# Nanobody interface review: an MmcQ/YjbR family DNA-binding protein

The target, an MmcQ/YjbR family DNA-binding protein from Pseudomonadota: MAATFDSWDDVVAFACALPDVEMLSFYGTPCPKLGGKTLASPGREPGSFAVMCKPDEKEILLETDPDTFWQTPHYEGWHALLVRFGSDDPDRVADVIRRAWWDRAKKGQRQAFGDRP

The starting nanobody, numbered sequentially rather than by an antibody scheme: QLQLQESGPGLVKPSETLSLTCTVSGGSVSEFGYAWGWIRQPPGKGLEWIGHITHSGSTKYNPSLENRVTISVDTSKNQFSLKLSSVTAADTAVYYCARQETFGPSHERLEVYYRGQGTLVTVSS

This is the structural model for those sequences.
């Protein structure tokens, strides 16, 4: 079965399958982290989660799938965006999470993983 | 080990500009996923968020202060700074520089900031 992202539990399961990811407290809520750095959080927006994302890639996601990828003014100019649960393109959501992992990984972790997703 | 060190004058006259610099060591102001900010604590009061900046120059400020606040970053010196104009006695406080991860409720959860030791700035004639 391909991955789906219908809830925060699905995000946690996917992220924790990535190398060296641990669930650690982020503002009192367990979130997947790599080396103490948060990859994603349930955020404050019902029906969505927040994920680390580089600004140039965020712009593409916002333009090409606004039903899934969005932001509030809080996130403008930041290295993160919101992802609505229930995307009909879960492979793309999975790639966003993998990139968040890679972008926060150390050199040795990246080399062991391979090319940036 | 990340260290944040505040520097600047400890005494500022009313109506002048409060100016502080934070020097970052053991980390980089350019690192992806962080914002760099200022928090203050007036005597006998709680912590108040002032604002923050990313290395690309994106800023957010406390609305109650935003017309008097400028935060800037100098990536070549690994520093960021605070300017607060037109100060009054109400601006007397311990000022902290701080680092925060870029998502999550920064100004509502000040305990999540990694903070320097703080520097007292007194506004007095």
């Amino acid at each position: 079965m391909a991955a789906t992202f219908d809830s925060w539990d699905d995000v946690v399961a996917f992220a924790c399958a990535l190398p060296d990811v641990e669930m650690l407290s982020f503002y009192g809520t367990p979130c997947p982290k790599l080396g103490g750095k948060t990859l994603a959080s349930p955020g404050r927006e019902p029906g969505s989660f927040a994920v680390m994302c580089k600004p140039d890639e965020k712009e593409i996601l916002l333009e090409t799938d606004p039903d899934t990828f969005w932001q509030t003014p809080h996130y403008e100019g930041w290295h993160a965006l919101l992802v609505r649960f229930g995307s009909d393109d879960p492979d793309r959501v999975a790639d966003v999470i993998r990139r968040a992992w890679w972008d926060r990984a150390k050199k040795g972790q990246r080399q062991a993983f391979g090319d940036r997703p | 080990q990340l260290q944040l060190q505040e520097s600047g004058p400890g005494l500022v006259k009313p109506s002048e500009t409060l100016s502080l610099t934070c020097t970052v060591s053991g980390g980089s102001v350019s690192e992806f996923g962080y914002a760099w900010g200022w928090i203050r604590q007036p005597p006998g009061k709680g912590l108040e968020w002032i604002g923050h900046i990313t290395h690309s120059g994106s800023t957010k400020y406390n609305p109650s202060l935003e017309n008097r606040v400028t935060i800037s970053v100098d990536t070549s010196k690994n520093q960021f700074s605070l300017k607060l104009s037109s100060v009054t006695a109400a601006d007397t406080a311990v000022y902290y520089c701080a680092r925060q991860e870029t998502f999550g409720p920064s100004h509502e959860r000040l305990e999540v900031y990694y903070r320097g030791q703080g520097t007292l700035v007194t506004v007095s004639s």

Every structure and outcome here is a computational prediction, and none was measured in a laboratory.

## The CDR3 loop

Modeling suggested that, upon E101H, the binder lost much of its affinity. E101 had rested against target F26 and hydrogen-bonded to target T38, whereas the mutant could not be placed reliably. Histidine probably could not replace the reach and charge of glutamate. The starting sequence remained the working design.

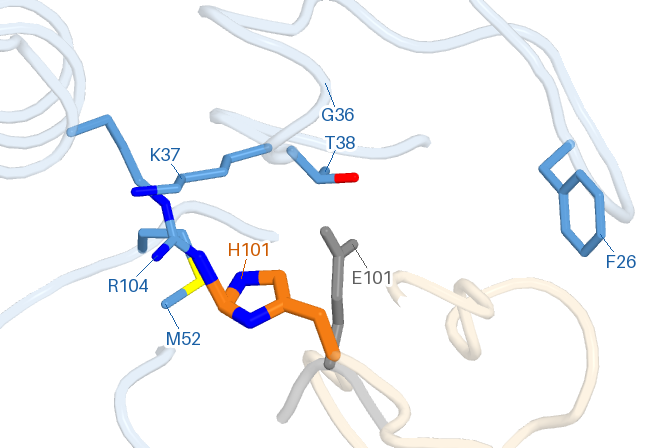
E101H near target F26, T38 and R104, with the old side chain gray, the new one orange and target residues blue. In every panel, a dashed line is a polar contact in that particular model; the description keeps to bonds found in a majority of the models.

Predicted binding, given H107F, stayed level. H107 had no consistent partner, while phenylalanine lay against target W78. Binder E101 also gained a salt bridge to target R104, and the backbone of binder P105 a hydrogen bond to target R44. These additions brought no clear benefit, and the edit was set aside.

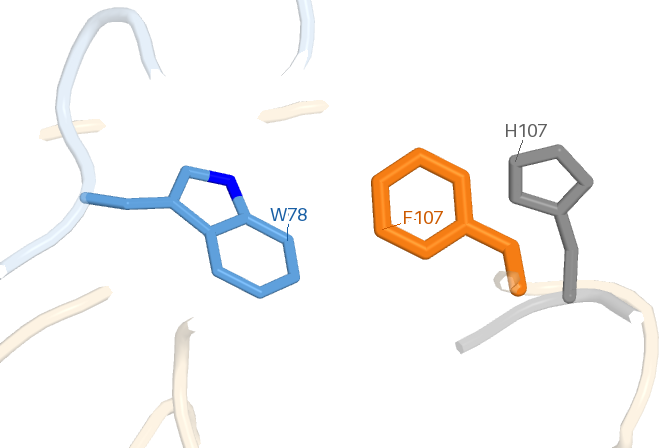
H107F beside target W78.

With T102V in place, the modeled binder appeared to match the working design. Threonine had leaned on target W78; valine instead met target H79, with a hydrogen bond between their backbones. Elsewhere, contacts formed with target K33 and K37 as others to H74, W78 and H79 disappeared. Valine shares threonine's branched shape, suggesting that the hydroxyl was dispensable. T102 was retained.

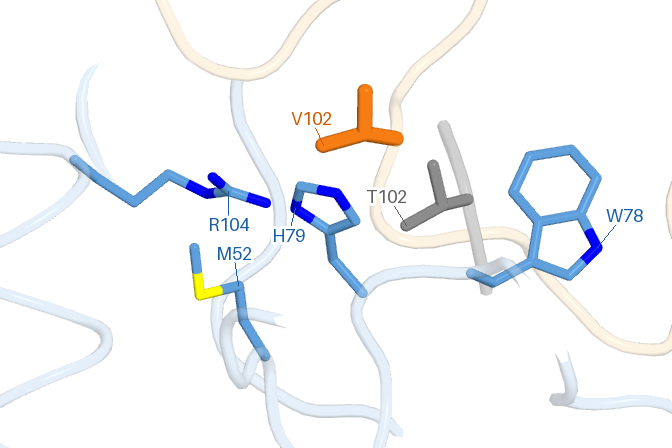
T102V among target M52, W78 and H79.

With S106R+H107F, the predicted complex seemed more tightly bound. Position 106 exchanged a glancing contact with target H74 for one with target R44, and F107 again settled against target W78. Binder E101 gained its bridge to target R104, while binder A35 eased away from target W78. Since H107F alone had been neutral, arginine probably contributed, independently or together with phenylalanine, though its slight contact did not explain how. This mutant became the working design.

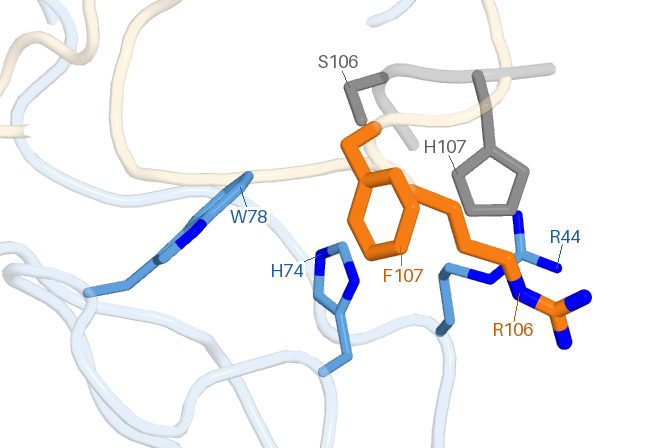
S106R+H107F with target R44, H74 and W78.

## The CDR1 and CDR2 flanks

Modeling suggested that E31A+Y34R cost the binder a great deal of affinity. E31 had formed a salt bridge with target K37, and Y34 had grazed target K37, H79 and R104. No dependable binding arrangement emerged. Removing an acid and adding a base beside two positive side chains plausibly caused repulsion, but the edits were not separated.

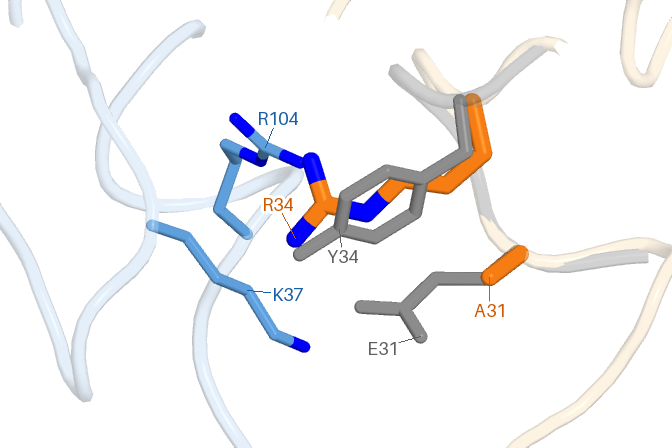
E31A+Y34R laid onto the working design's pose, near target K37 and R104.

Computed binding, given S56K, dropped. Neither serine nor lysine held a steady target contact, yet binder E101 lost its hydrogen bond to target T38 and its bridge to target R104. The effect may have been indirect, as the local contacts offered no explanation.

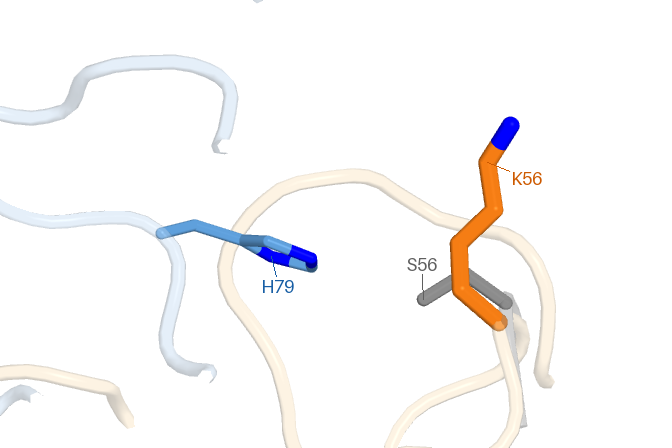
S56K near target H79.

With Y34T+S56R in place, the binder was predicted to fall far short of the working design. Y34 had made only light contacts and S56 no lasting ones, but the mutant's position on the target became uncertain. Loss of the aromatic ring, another long cation at position 56, or both could have been responsible.

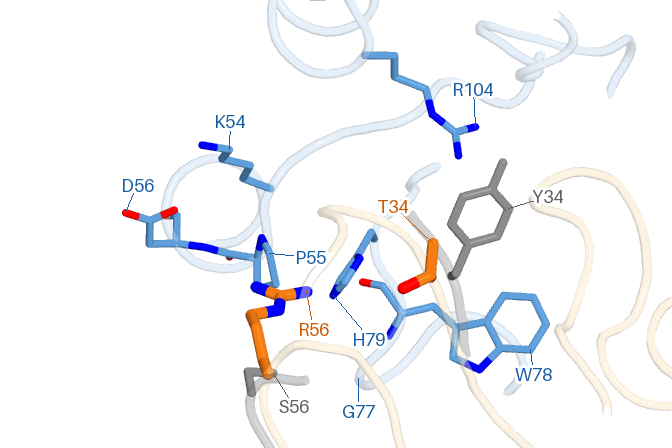
Y34T+S56R superimposed on the working design's pose, with target K54, W78, H79 and R104.

## The pocket around target A50 and M52

With F103I, the modeled complex seemed much more tightly bound. Isoleucine touched the same target residues as phenylalanine had: F26, T38, A40, S41, A50, V51, M52 and A80. Binder E101 additionally packed against target T38. Because the pocket partners were unchanged, the likely difference was fit, with a compact, branched side chain sitting more comfortably in this largely nonpolar site. The edit was carried forward.

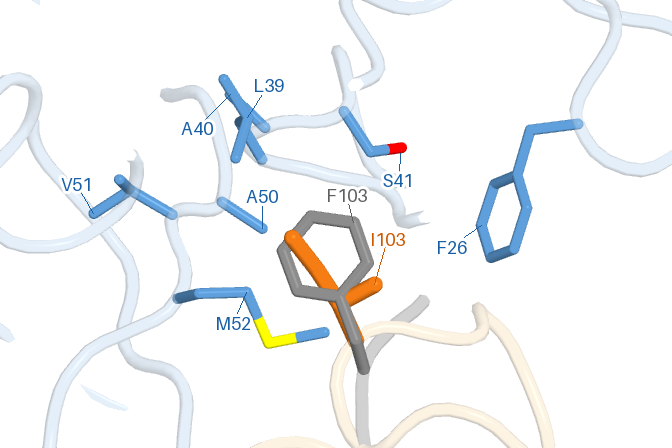
F103I among target F26, A40, A50, V51 and M52.

## The target's 74–79 segment and adjoining surfaces

Modeling suggested that, upon A35M+S58N, the binder lost affinity. Methionine packed against target W78, which alanine had only brushed, and asparagine preserved serine's contact and hydrogen bond with target G77. However, hydrogen bonds from binder H52 to target W78 and from binder T102 to the target H79 backbone disappeared. Added bulk at either position may have displaced this target loop.

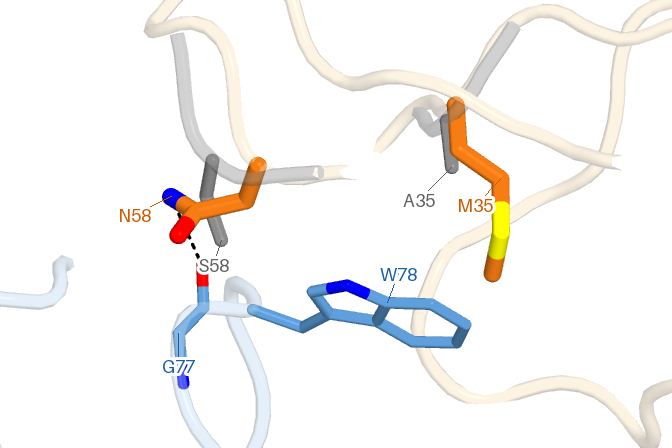
A35M+S58N beside target G77 and W78.

Predicted binding, given Y34Q+I103W, dropped sharply. In the working design, Y34 hydrogen-bonded to target R104 and I103 occupied the pocket; the mutant yielded no trustworthy complex. Overfilling by tryptophan would fit the earlier preference for isoleucine over phenylalanine, although Y34Q may have shared the blame.

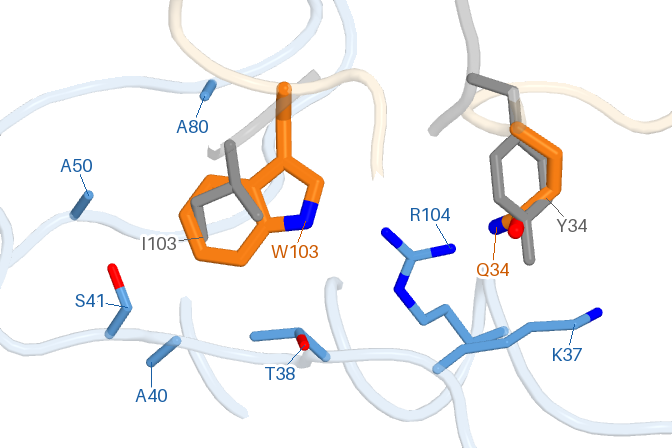
Y34Q+I103W with target K37, A40, A50, A80 and R104.

With S56R in place, the modeled binder appeared to underperform the working design badly. Serine had just reached target H79, while arginine left the binding mode unresolved. Together with S56K, this suggested that position 56 tolerated long, positive side chains poorly, whether through size or charge.

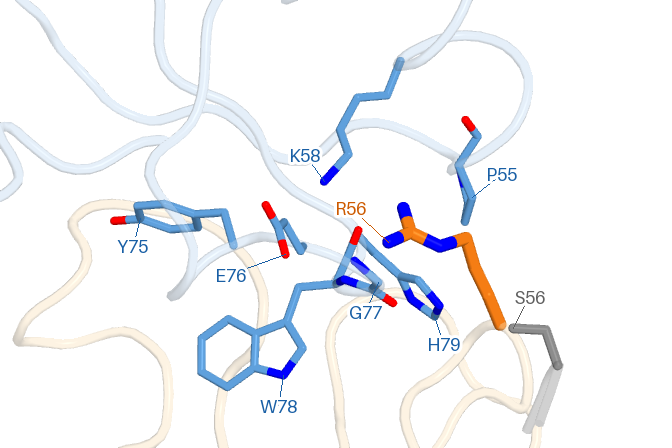
S56R overlaid on the working design's pose, near target P55, K58 and H79.

With G33Q+K60D, the computed complex seemed far more loosely bound. The G33 backbone had hydrogen-bonded to target H79, and K60 had skimmed target P73 and E76. The mutant found no convincing placement. Glutamine may have crowded a close backbone approach, but the charge reversal at position 60 could also have mattered.

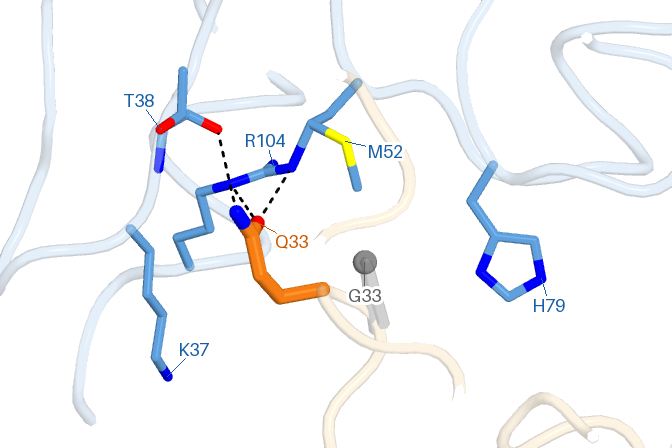
G33Q near target K37, M52, H79 and R104.

Modeling suggested a large loss of affinity upon T102D. Threonine had nestled against target W78 and H79 and hydrogen-bonded to the latter's backbone. Aspartate kept target W78 but gave up H79, bonding to target H74 instead, while binder H52 and G104 lost hydrogen bonds. A charged group was probably costly to shelter among these rings.

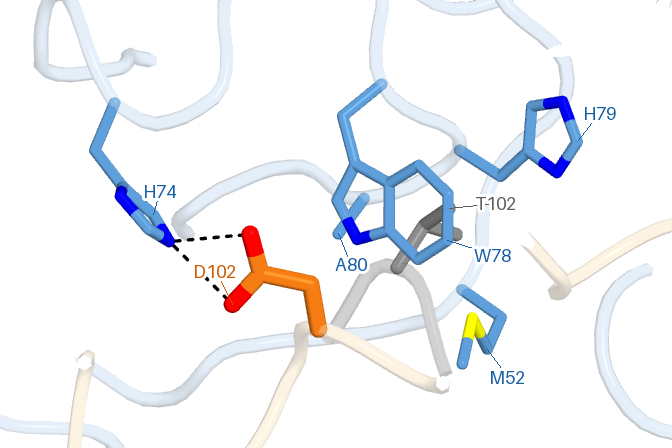
T102D among target H74, W78 and H79.

Expected binding, given F32Y+T102G, fell steeply. Tyrosine retained phenylalanine's packing with target M52, K54, H79, D103 and R104, but lost target C53 and the backbone hydrogen bond to R104. Glycine kept only faint contacts where threonine had gripped target W78 and H79. Binder H52, S58 and E101 also lost hydrogen bonds, and new packing of binder A35 and T54 against target W78 evidently did not compensate. Neither edit was tested alone.

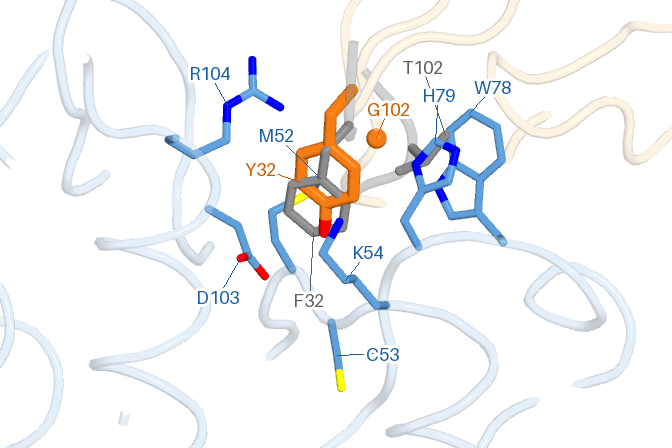
F32Y+T102G with target M52, C53, W78, H79 and R104.

With H55D in place, the binder was predicted to outbind the working design by a wide margin. Histidine had scarcely met target H79, whereas aspartate hydrogen-bonded to it, as did neighboring binder S56. Binder Y34 and A35 gained packing against target K37 and W78, respectively, although binder G33, H52 and S58 lost hydrogen bonds. A short acceptor plausibly suited the target's imidazole better than a second histidine did. The edit joined the working design.

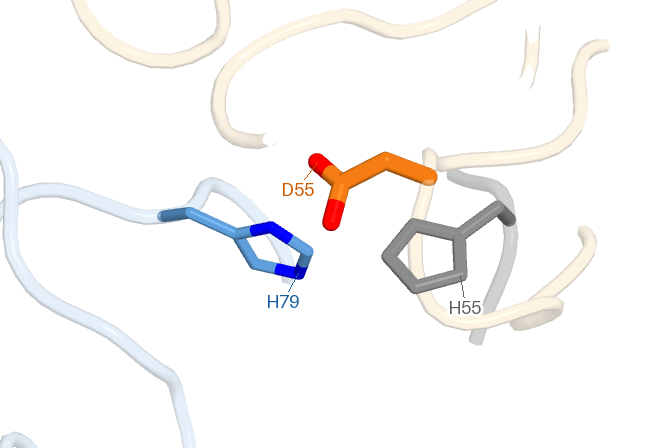
H55D beside target H79.

With T102S, the predicted complex seemed much more loosely bound. Serine still touched target W78 and H79 and added M52, but the hydrogen bonds to the H79 backbone were gone, as was binder Y34's packing against target K37. Valine's tolerance in an earlier background suggested that branching mattered more here than a hydroxyl alone, perhaps by steadying CDR3.

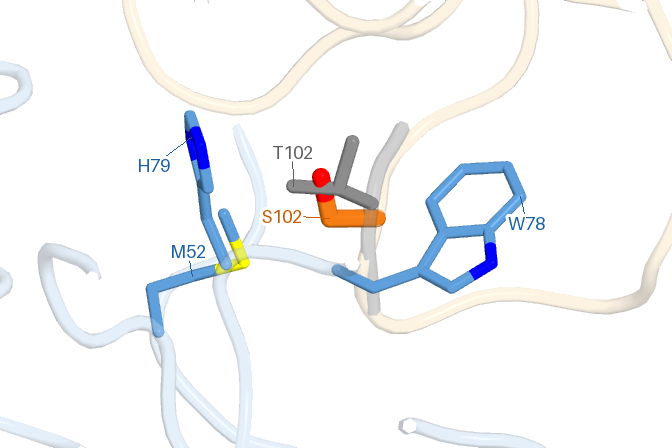
T102S among target M52, W78 and H79.

## The whole interface

The best design combined H55D+F103I+S106R+F107's parent edit H107F, and was predicted to bind far better than the start, with a confidently modeled interface.

Its sequence: QLQLQESGPGLVKPSETLSLTCTVSGGSVSEFGYAWGWIRQPPGKGLEWIGHITDSGSTKYNPSLENRVTISVDTSKNQFSLKLSSVTAADTAVYYCARQETIGPRFERLEVYYRGQGTLVTVSS

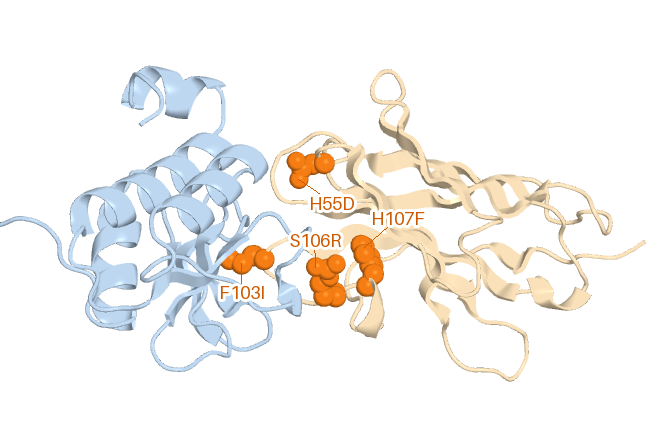
The final complex, with the target pale blue, the binder pale orange and side chains that differ from the start as orange spheres.

The predictions favored a CDR3 core with glutamate at 101 for target T38 and R104, a small beta-branched residue at 102 for target W78 and H79, and a compact aliphatic residue at 103 for the pocket. R106 and F107 were favored as a pair; both ultimately lay against target W78, with R106 also bonding to the backbones of target H74 and E76.

In CDR2, the models preferred aspartate at 55 and serine at 56, both engaging target H79. In CDR1, they retained acidic E31 and aromatic Y34 against target K37, F32 on the surface around target M52 and R104, and glycine at 33, though these positions were only edited in pairs.

The predictions argued against histidine at 101, aspartate or serine at 102, large rings at 103 and long cations at 56. Extra contact with target W78 was not sufficient by itself, and mutants that lost position 102's hold on the target H79 backbone fared poorly.